The target is a NifU family protein from Chloroflexota, or possibly one domain of it: MLMVTGNPIPKREMSKIPETATPPERMKALIETLNAYIAHYHGGSVEMVSFDGERLEVSLGGACEGCSLSEMTLQGWIKGTVQPFFPDLKEVVSAK

The starting binder is a nanobody: QVQLVESGGGLAQAGGSLRLSCAASGRTSEIIVMAWFRQPPGKEREFVAAGLVPLAMSYYADSVKGRFTISRDNAKNTVYLQMNSLKPEDTAVYYCAAIVPFGDHYGGQFDYWGQGTQVTVSS

Here is the predicted structure of the unmutated complex.
């Protein structure tokens, strides 16, 4: 029996995305990981609504919701964070 | 503040290997993405590899996929780039970069950069 001391082993963060994953599947996994960070550090949430290779639509919640400046800042931050992984991405938009 | 310092660059033969290190210091718990970029002589800087912290998810440029591996030692706040099967085309200055939550700008850029380390691959 292996004993985990100190930090829990993050389930999803310890595995790689399958090599056969499609671009939307890879984007969804990336957005789920960002959501964990946003929830932990800022109390908000982000979910992927759709991704077609160039346009990412997300739904923002919690502390991220309701202020247009905060939404613009978060949309820009999401784009900059995911862009290295999806160089063809042109825009990130919020549903609603 | 975060400081990034690269090391491990140098001269290699084609087919050889090098391991680059990027030591992060300062407020490292805020780092979300660590990435490697490179600038070949006379060309624009290009993406090489990136990992989310903790490095459960990695992405690679097509030109290095299968040859390069990004990894992290969380205890040392250090990210590595293992470069195998090196080619002369891999010759470049390699830069480490990081993204933190809610940087000073509306997206599109890495917030912190290292000074760069030269990698030269001869045939």
């Amino acid at each position: 029996m292996l004993m985990v001391t100190g930090n829990p082993i993050p389930k999803r963060e310890m595995s790689k995305i399958p090599e056969t994953a499609t671009p939307p599947e890879r984007m969804k996994a990336l957005i789920e990981t960002l959501n964990a960070y946003i929830a932990h550090y800022h109390g908000g949430s982000v979910e992927m609504v759709s991704f077609d290779g160039e346009r990412l639509e997300v739904s923002l919640g919690g502390a991220c919701e309701g202020c247009s400046l905060s939404e613009m800042t978060l949309q820009g931050w999401i784009k900059g964070t995911v862009q290295p992984f999806f160089p063809d991405l042109k825009e990130v938009v919020s549903a609603k | 503040q975060v400081q990034l310092v690269e090391s491990g660059g140098g001269l290699a033969q084609a087919g050889g290997s090098l391991r680059l290190s990027c030591a992060a210091s300062g407020r490292t718990s805020e780092i979300i993405v660590m990435a490697w970029f490179r600038q070949p002589p006379g060309k624009e800087r290009e993406f090489v590899a990136a990992g989310l912290v903790p490095l459960a998810m990695s992405y690679y440029a097509d030109s290095v996929k299968g040859r390069f591996t990004i990894s992290r030692d969380n205890a040392k706040n250090t990210v590595y780039l293992q470069m195998n099967s090196l080619k002369p085309e891999d010759t470049a200055v390699y830069y480490c970069a990081a993204i933190v939550p809610f940087g000073d700008h509306y997206g599109g850029q890495f917030d912190y950069w290292g000074q760069g380390t030269q990698v030269t691959v001869s045939s």

The site is largely helical. It includes the target's R26 to H42 stretch, W77, T81, P84 and F85, with loop residues such as I17, S68 and L69 nearby. Numbering is sequential along each chain, without an antibody scheme. All structures and effects on binding here are a model's plausible estimates, not measurements. Each variant is built on and compared with the template, the best design so far.

What does A56D do in the binder's CDR2? It leaves predicted binding about the same, so the template stays. A56 only grazes the target's M14, and aspartate finds no lasting partner. The pose shifts, bringing the binder's M57 against the target's F85 and the S58 backbone into a hydrogen bond with R26, with no net benefit.

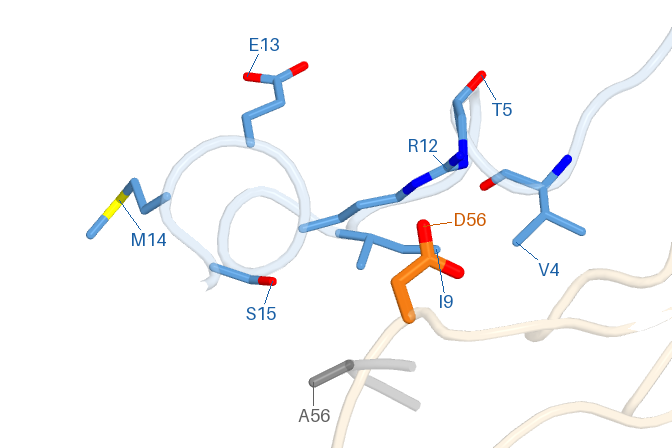
A56D near the target's R12, E13 and M14, with the old side chain gray, the new one orange and target residues blue. The close-ups each come from a single predicted structure, whose polar contacts are dashed; the description keeps to bonds found in a majority of the models.

How does V33L in CDR1 fare? It is predicted to bind more weakly and is dropped. V33 rests against the target's F85, whereas the leucine variant cannot be placed reliably. The longer side chain may crowd this spot, though there are no dependable contacts to confirm that.

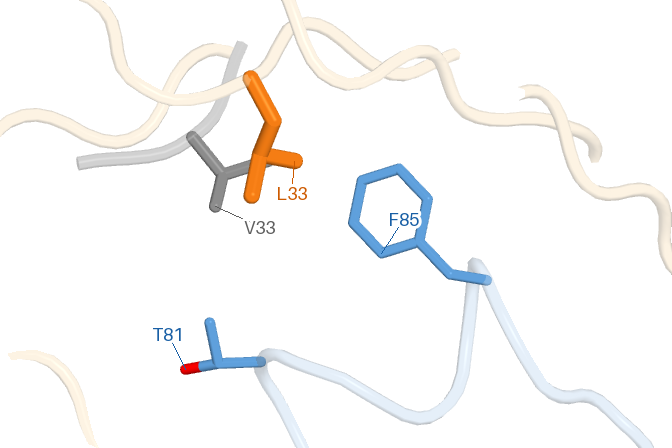
V33L with the target's T81 and F85.

What about A50I in CDR2 with F102Y in CDR3? The pair scores below the template and is discarded. A50 sits against the target's F85, and F102 against H42. Both changes add bulk, and tyrosine adds a polar hydroxyl, but the variant's pose is too uncertain to implicate either.

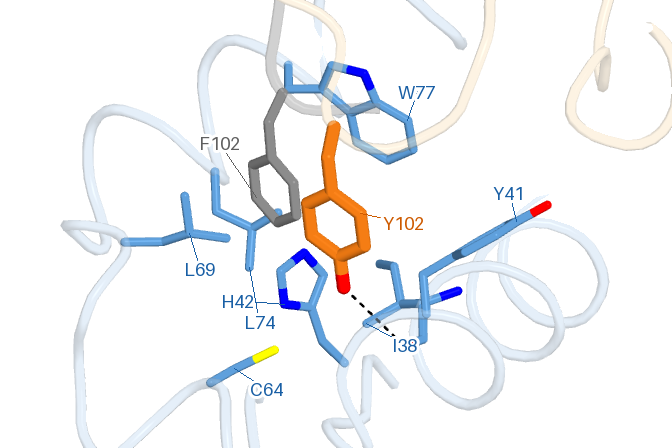
F102Y among the target's I38, Y41, H42, L69 and W77.

What follows from Y106T in CDR3? Predicted binding hardly moves, and tyrosine stays. Its ring only brushes the target's M72, T73 and G76, so there is probably little to lose. Threonine makes no consistent contact, while a shift in pose brings the binder's I32 onto L34 and its L55 onto M14.

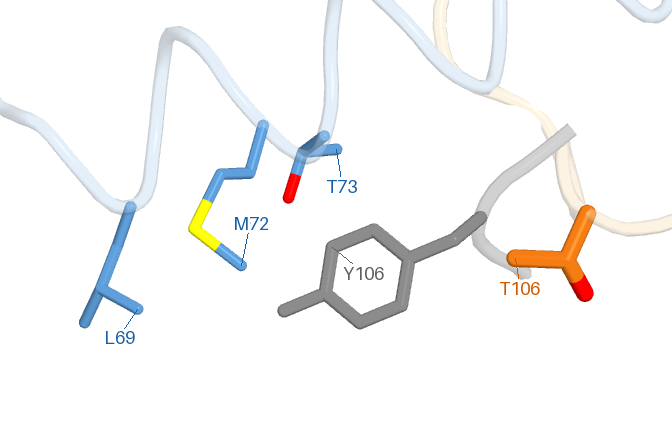
Y106T near the target's L69, M72 and T73.

How do I32T in CDR1 and F110H in CDR3 compare? They make a poorer predicted binder, with no dependable pose, and are rejected. I32 lies against the target's Y37 and W77, and F110 against P84. Making both hydrophobic contacts more polar plausibly costs packing, although their shares cannot be separated.

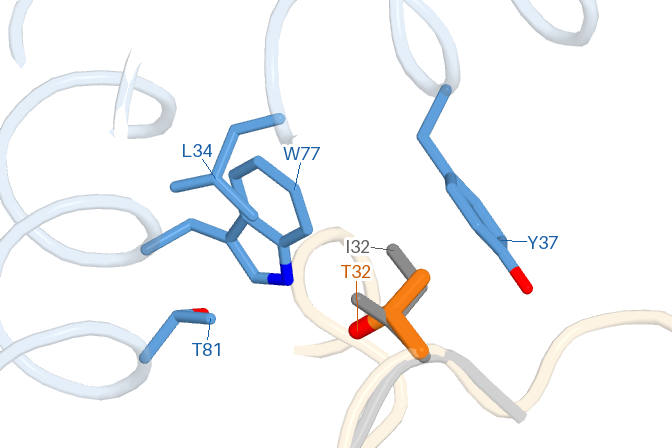
I32T, laid onto the earlier design's pose, with the target's L34, Y37, W77 and T81.

What comes of V53E, M57L and S58T in CDR2, plus V100T in CDR3? This variant is predicted to bind more tightly and becomes the template. M57 lay against the target's A29, but in the shifted pose leucine meets L30 and F85, a hydrophobic patch that suits it. T58 lightly touches R26 and F85, where serine had no regular contact. E53 gives up valine's slight touch on Y37, and T100 preserves the backbone hydrogen bond to W77.

Elsewhere, the binder's L55 settles onto A29 and L30, and its P101 backbone bonds to H42. Better CDR2 packing is a reasonable explanation, but the credit belongs to the group.

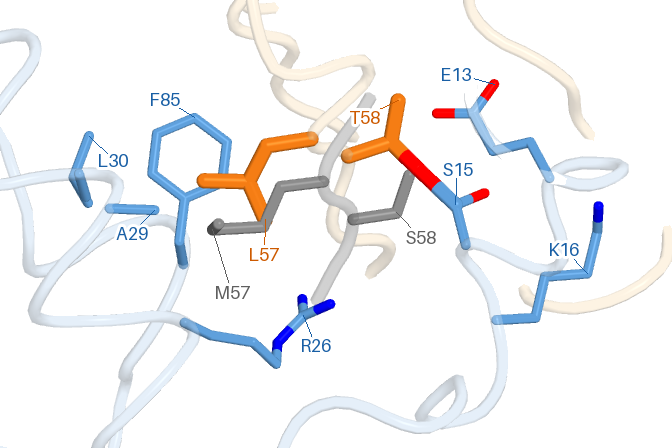
M57L and S58T with the target's R26, A29, L30 and F85.

What is the effect of V33I with T100I? The variant scores far below the template and is set aside. I33 still meets the target's F85, but I100 loses the backbone hydrogen bond to W77 and only skims that residue. As the pose moves, the binder's L55 leaves A29 and L30, and L52 trades F85 for T33, although framework residue F47 gains F85. Extra bulk at either changed position may unseat the loops.

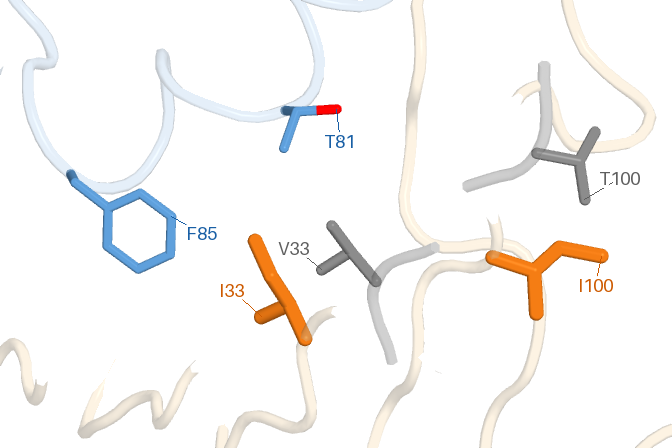
V33I and T100I with the target's T81 and F85.

And I31V in CDR1 with Y59F in CDR2? They are predicted to impair binding and are not kept. V31 gains a backbone hydrogen bond to the target's Y37, which I31 only grazes in this template. Y59 covers P84, F85 and P87, while phenylalanine, lacking the hydroxyl, lies against R26, L30, F85 and F86. The pose shifts and the binder's L55 again loses A29 and L30, which may outweigh new bonds such as that from the T58 backbone to R26.

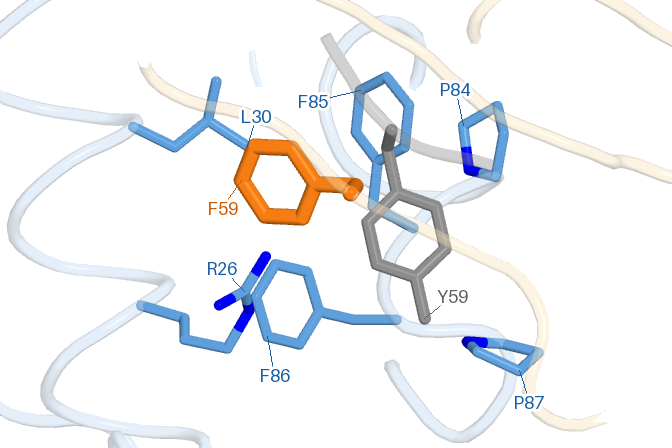
Y59F with the target's R26, L30, P84, F85, F86 and P87.

Where do I31Y and Y106F lead? The combination is computed to be unfavorable, so the template stands. Y31 touches the target's Y37 as lightly as isoleucine does. F106 lies more closely against T73, G76 and W77 than tyrosine, but the binder's P101 loses its backbone hydrogen bond to H42. Closer packing at one point in CDR3 may come at the expense of another.

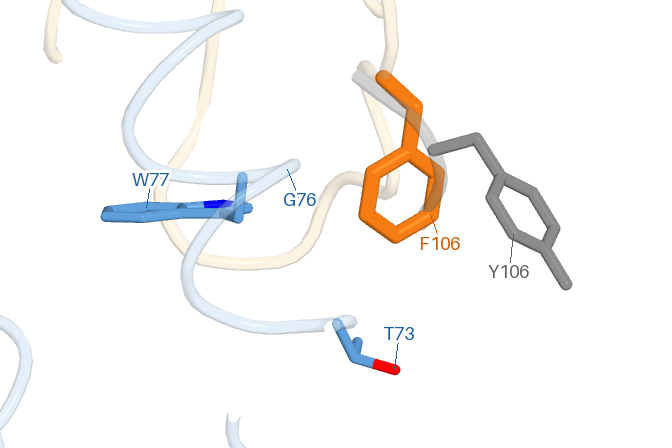
Y106F, with the old binder laid onto the new pose, beside the target's T73, G76 and W77.

What does I99M do in CDR3? It is predicted to bind far more weakly and is rejected. Isoleucine rests on the target's T81, and methionine reaches both G80 and T81. The binder's I31, I32 and P101 also gain contacts, although the P101 backbone bond to H42 disappears. The contacts do not explain so large a drop. Perhaps branched isoleucine holds the loop in shape better than a long, flexible chain.

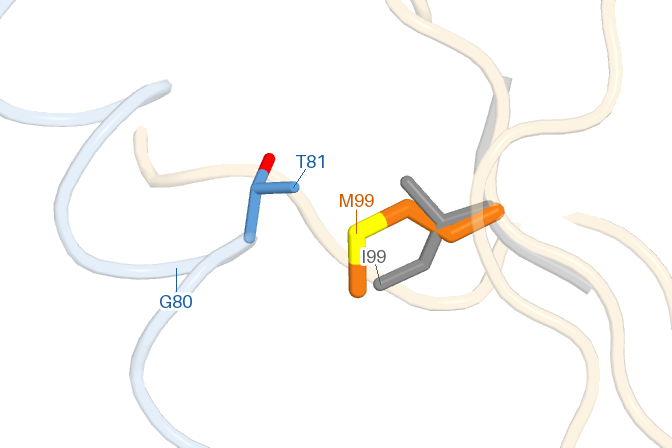
I99M, with the old binder laid onto the new pose, beside the target's G80 and T81.

How about V33A, A56T, F102E and G107D together? They score below the template and go no further. A33 still contacts the target's F85, T56 brushes K16, and D107, like glycine, has no regular partner. F102 lies against Y41 and H42, whereas glutamate merely grazes M3. The shifted pose adds some contacts but loses the backbone bonds from the binder's T100 to W77 and P101 to H42. A charge may be ill suited to this aromatic patch, though the other changes cloud the reading.

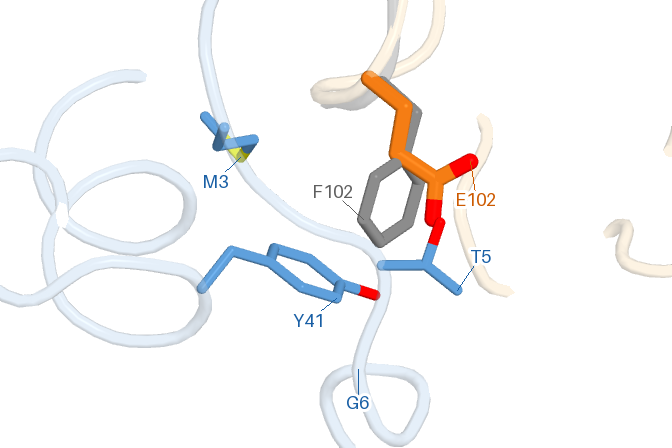
F102E, with the old binder laid onto the new pose, near the target's M3, T5, G6 and Y41.

What happens with P54A in CDR2 and F102P in CDR3? The result is a better predicted binder and the new template. A54 lightly touches the target's M14, S15 and T33, where proline had no lasting contact. P102 exchanges phenylalanine's packing against Y41 and H42 for a place among I38, L69 and W77, and takes over from P101 the backbone hydrogen bond to H42. Its compact, nonpolar ring probably fits this recess and stiffens the loop, though P54A may also contribute.

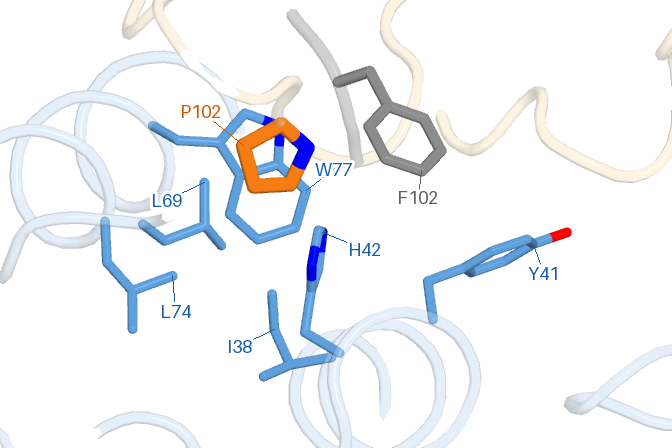
F102P among the target's I38, Y41, H42, L69 and W77.

What results from T58S, I99R, P101F and P102F? They make a much poorer predicted binder, and none is kept. S58 grazes the target's R26 instead of F85. R99 adds G80 to isoleucine's contact with T81 and hydrogen bonds to T81 and the W77 backbone. F101 spreads beyond Y37 and Y41 to I38, H42 and W77. However, F102 meets only Y41, giving up the recess and the H42 bond, and the binder's T100 loses its bond to W77. The new contacts apparently cannot replace the fit of the proline-containing loop.

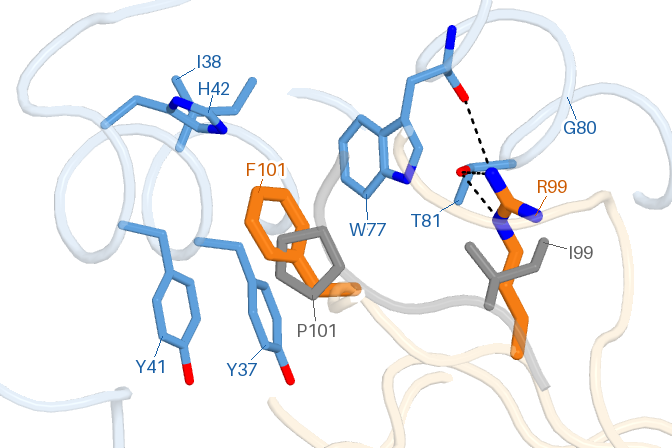
P101F and I99R with the target's Y37, Y41, H42, W77, G80 and T81.

How do E53D in CDR2 and D104W in CDR3 perform? They are predicted to bind more weakly, leaving the template in place. Position 53 remains peripheral, brushing the target's K11 instead of M14. D104 hydrogen bonds to the target's S68, while tryptophan only leans against it. A serine hydroxyl suits a carboxylate partner, so the lost bond is the likelier cause.

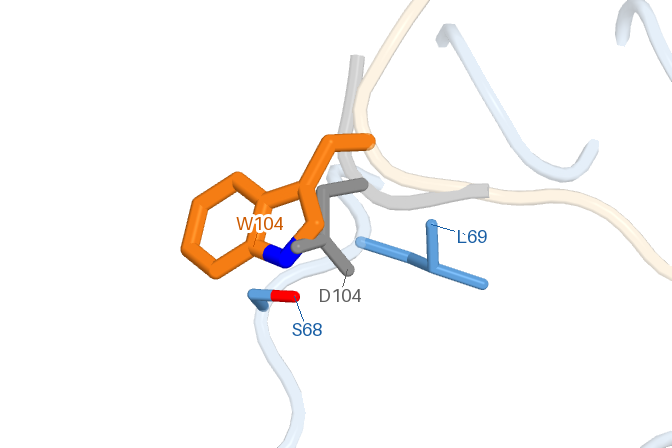
D104W beside the target's S68 and L69.

What about I31F with D104T? This pair is computed to be strongly unfavorable and is dropped. F31 loses isoleucine's faint contact with the target's Y37. T104 makes no lasting contact, despite its hydroxyl, and the binder's P102 comes away from I38. The bond from aspartate to S68 may help seat CDR3, although neither replacement of D104 is tested alone.

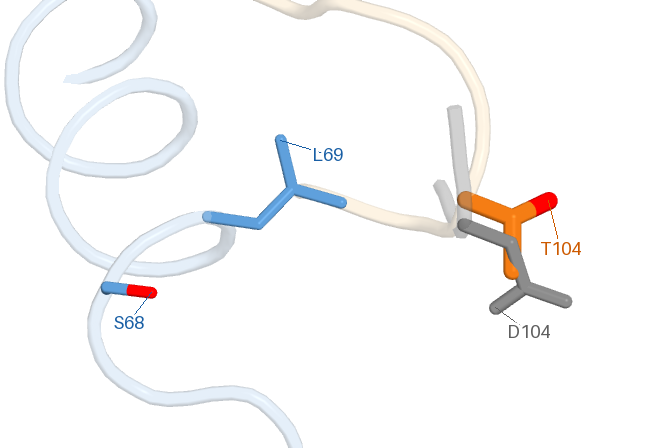
D104T beside the target's S68 and L69.

What does L55I do in CDR2? It is predicted to improve binding, and the variant becomes the template. Leucine contacts the target's I17, A29 and L30. Isoleucine keeps I17 and A29 and adds a hydrogen bond between its own backbone and that of I17. The binder's L57 also reaches I17, the T58 backbone bonds to R26, and L52 moves from F85 to T33. Branching next to the backbone favors an extended conformation, which may help CDR2 pair with the target's loop.

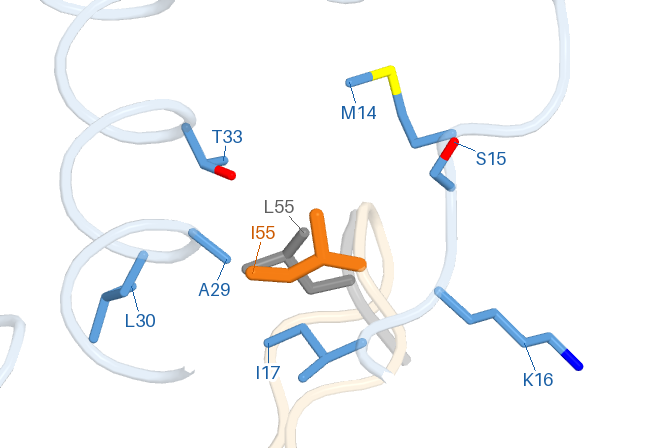
L55I with the target's K16, I17, A29, L30 and T33.

What follows from S29P and E30G in CDR1, with A50G and Y59M in CDR2? The variant scores far below the template and is discarded. S29 rests on the target's G6, E30 on Y41 and A50 on F85, but their replacements make only glancing contacts. M59 retains tyrosine's partners, P84, F85 and P87. The binder's I31 and L52 gain contacts, yet the backbone bonds from I55 to I17 and T58 to R26 vanish. The glycines probably remove packing and loosen both loops, though no change is isolated.

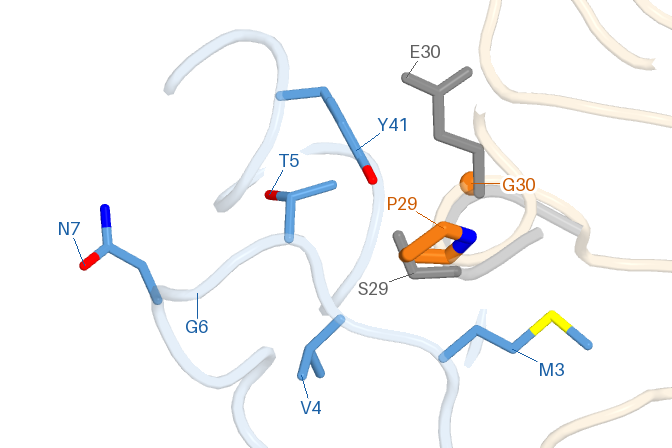
S29P and E30G near the target's T5, G6, N7 and Y41.

The best design carries V53E, P54A, L55I, M57L, S58T, V100T and F102P. It is predicted to bind far more tightly than the start, and its interface is modelled with confidence: QVQLVESGGGLAQAGGSLRLSCAASGRTSEIIVMAWFRQPPGKEREFVAAGLEAIALTYYADSVKGRFTISRDNAKNTVYLQMNSLKPEDTAVYYCAAITPPGDHYGGQFDYWGQGTQVTVSS

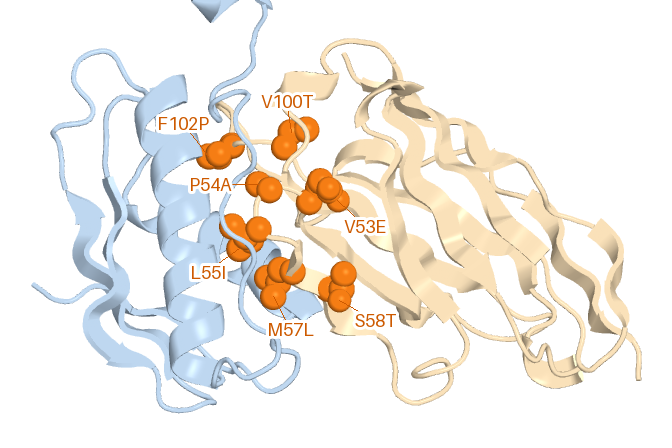
The final complex, with the target pale blue, the binder pale orange and side chains that differ from the start as orange spheres.

For this target, the predictions favor closely fitted hydrophobic side chains supported by backbone hydrogen bonds. Around the target's P84 and F85, the binder does best with small V33 and A50 and aromatic F47, Y59 and F110. Aliphatic I55 and L57 cover the surface from I17 to L30, with the backbones of I55 and T58 bonding to I17 and R26. I32 lies against Y37 and W77. In CDR3, the preferred residues are branched I99 on T81, compact T100 bonding through its backbone to W77, proline at 102 among I38, H42, L69 and W77, and aspartate at 104 facing S68.

The predictions argue most directly against leucine at 33 and methionine at 99. Combined changes also caution against more polar residues at 32 and 110, charge or large rings at 102, glycines at 30 and 50, and replacing D104. Added contacts are a poor guide when they come at the cost of the hydrogen bonds that seat the loops.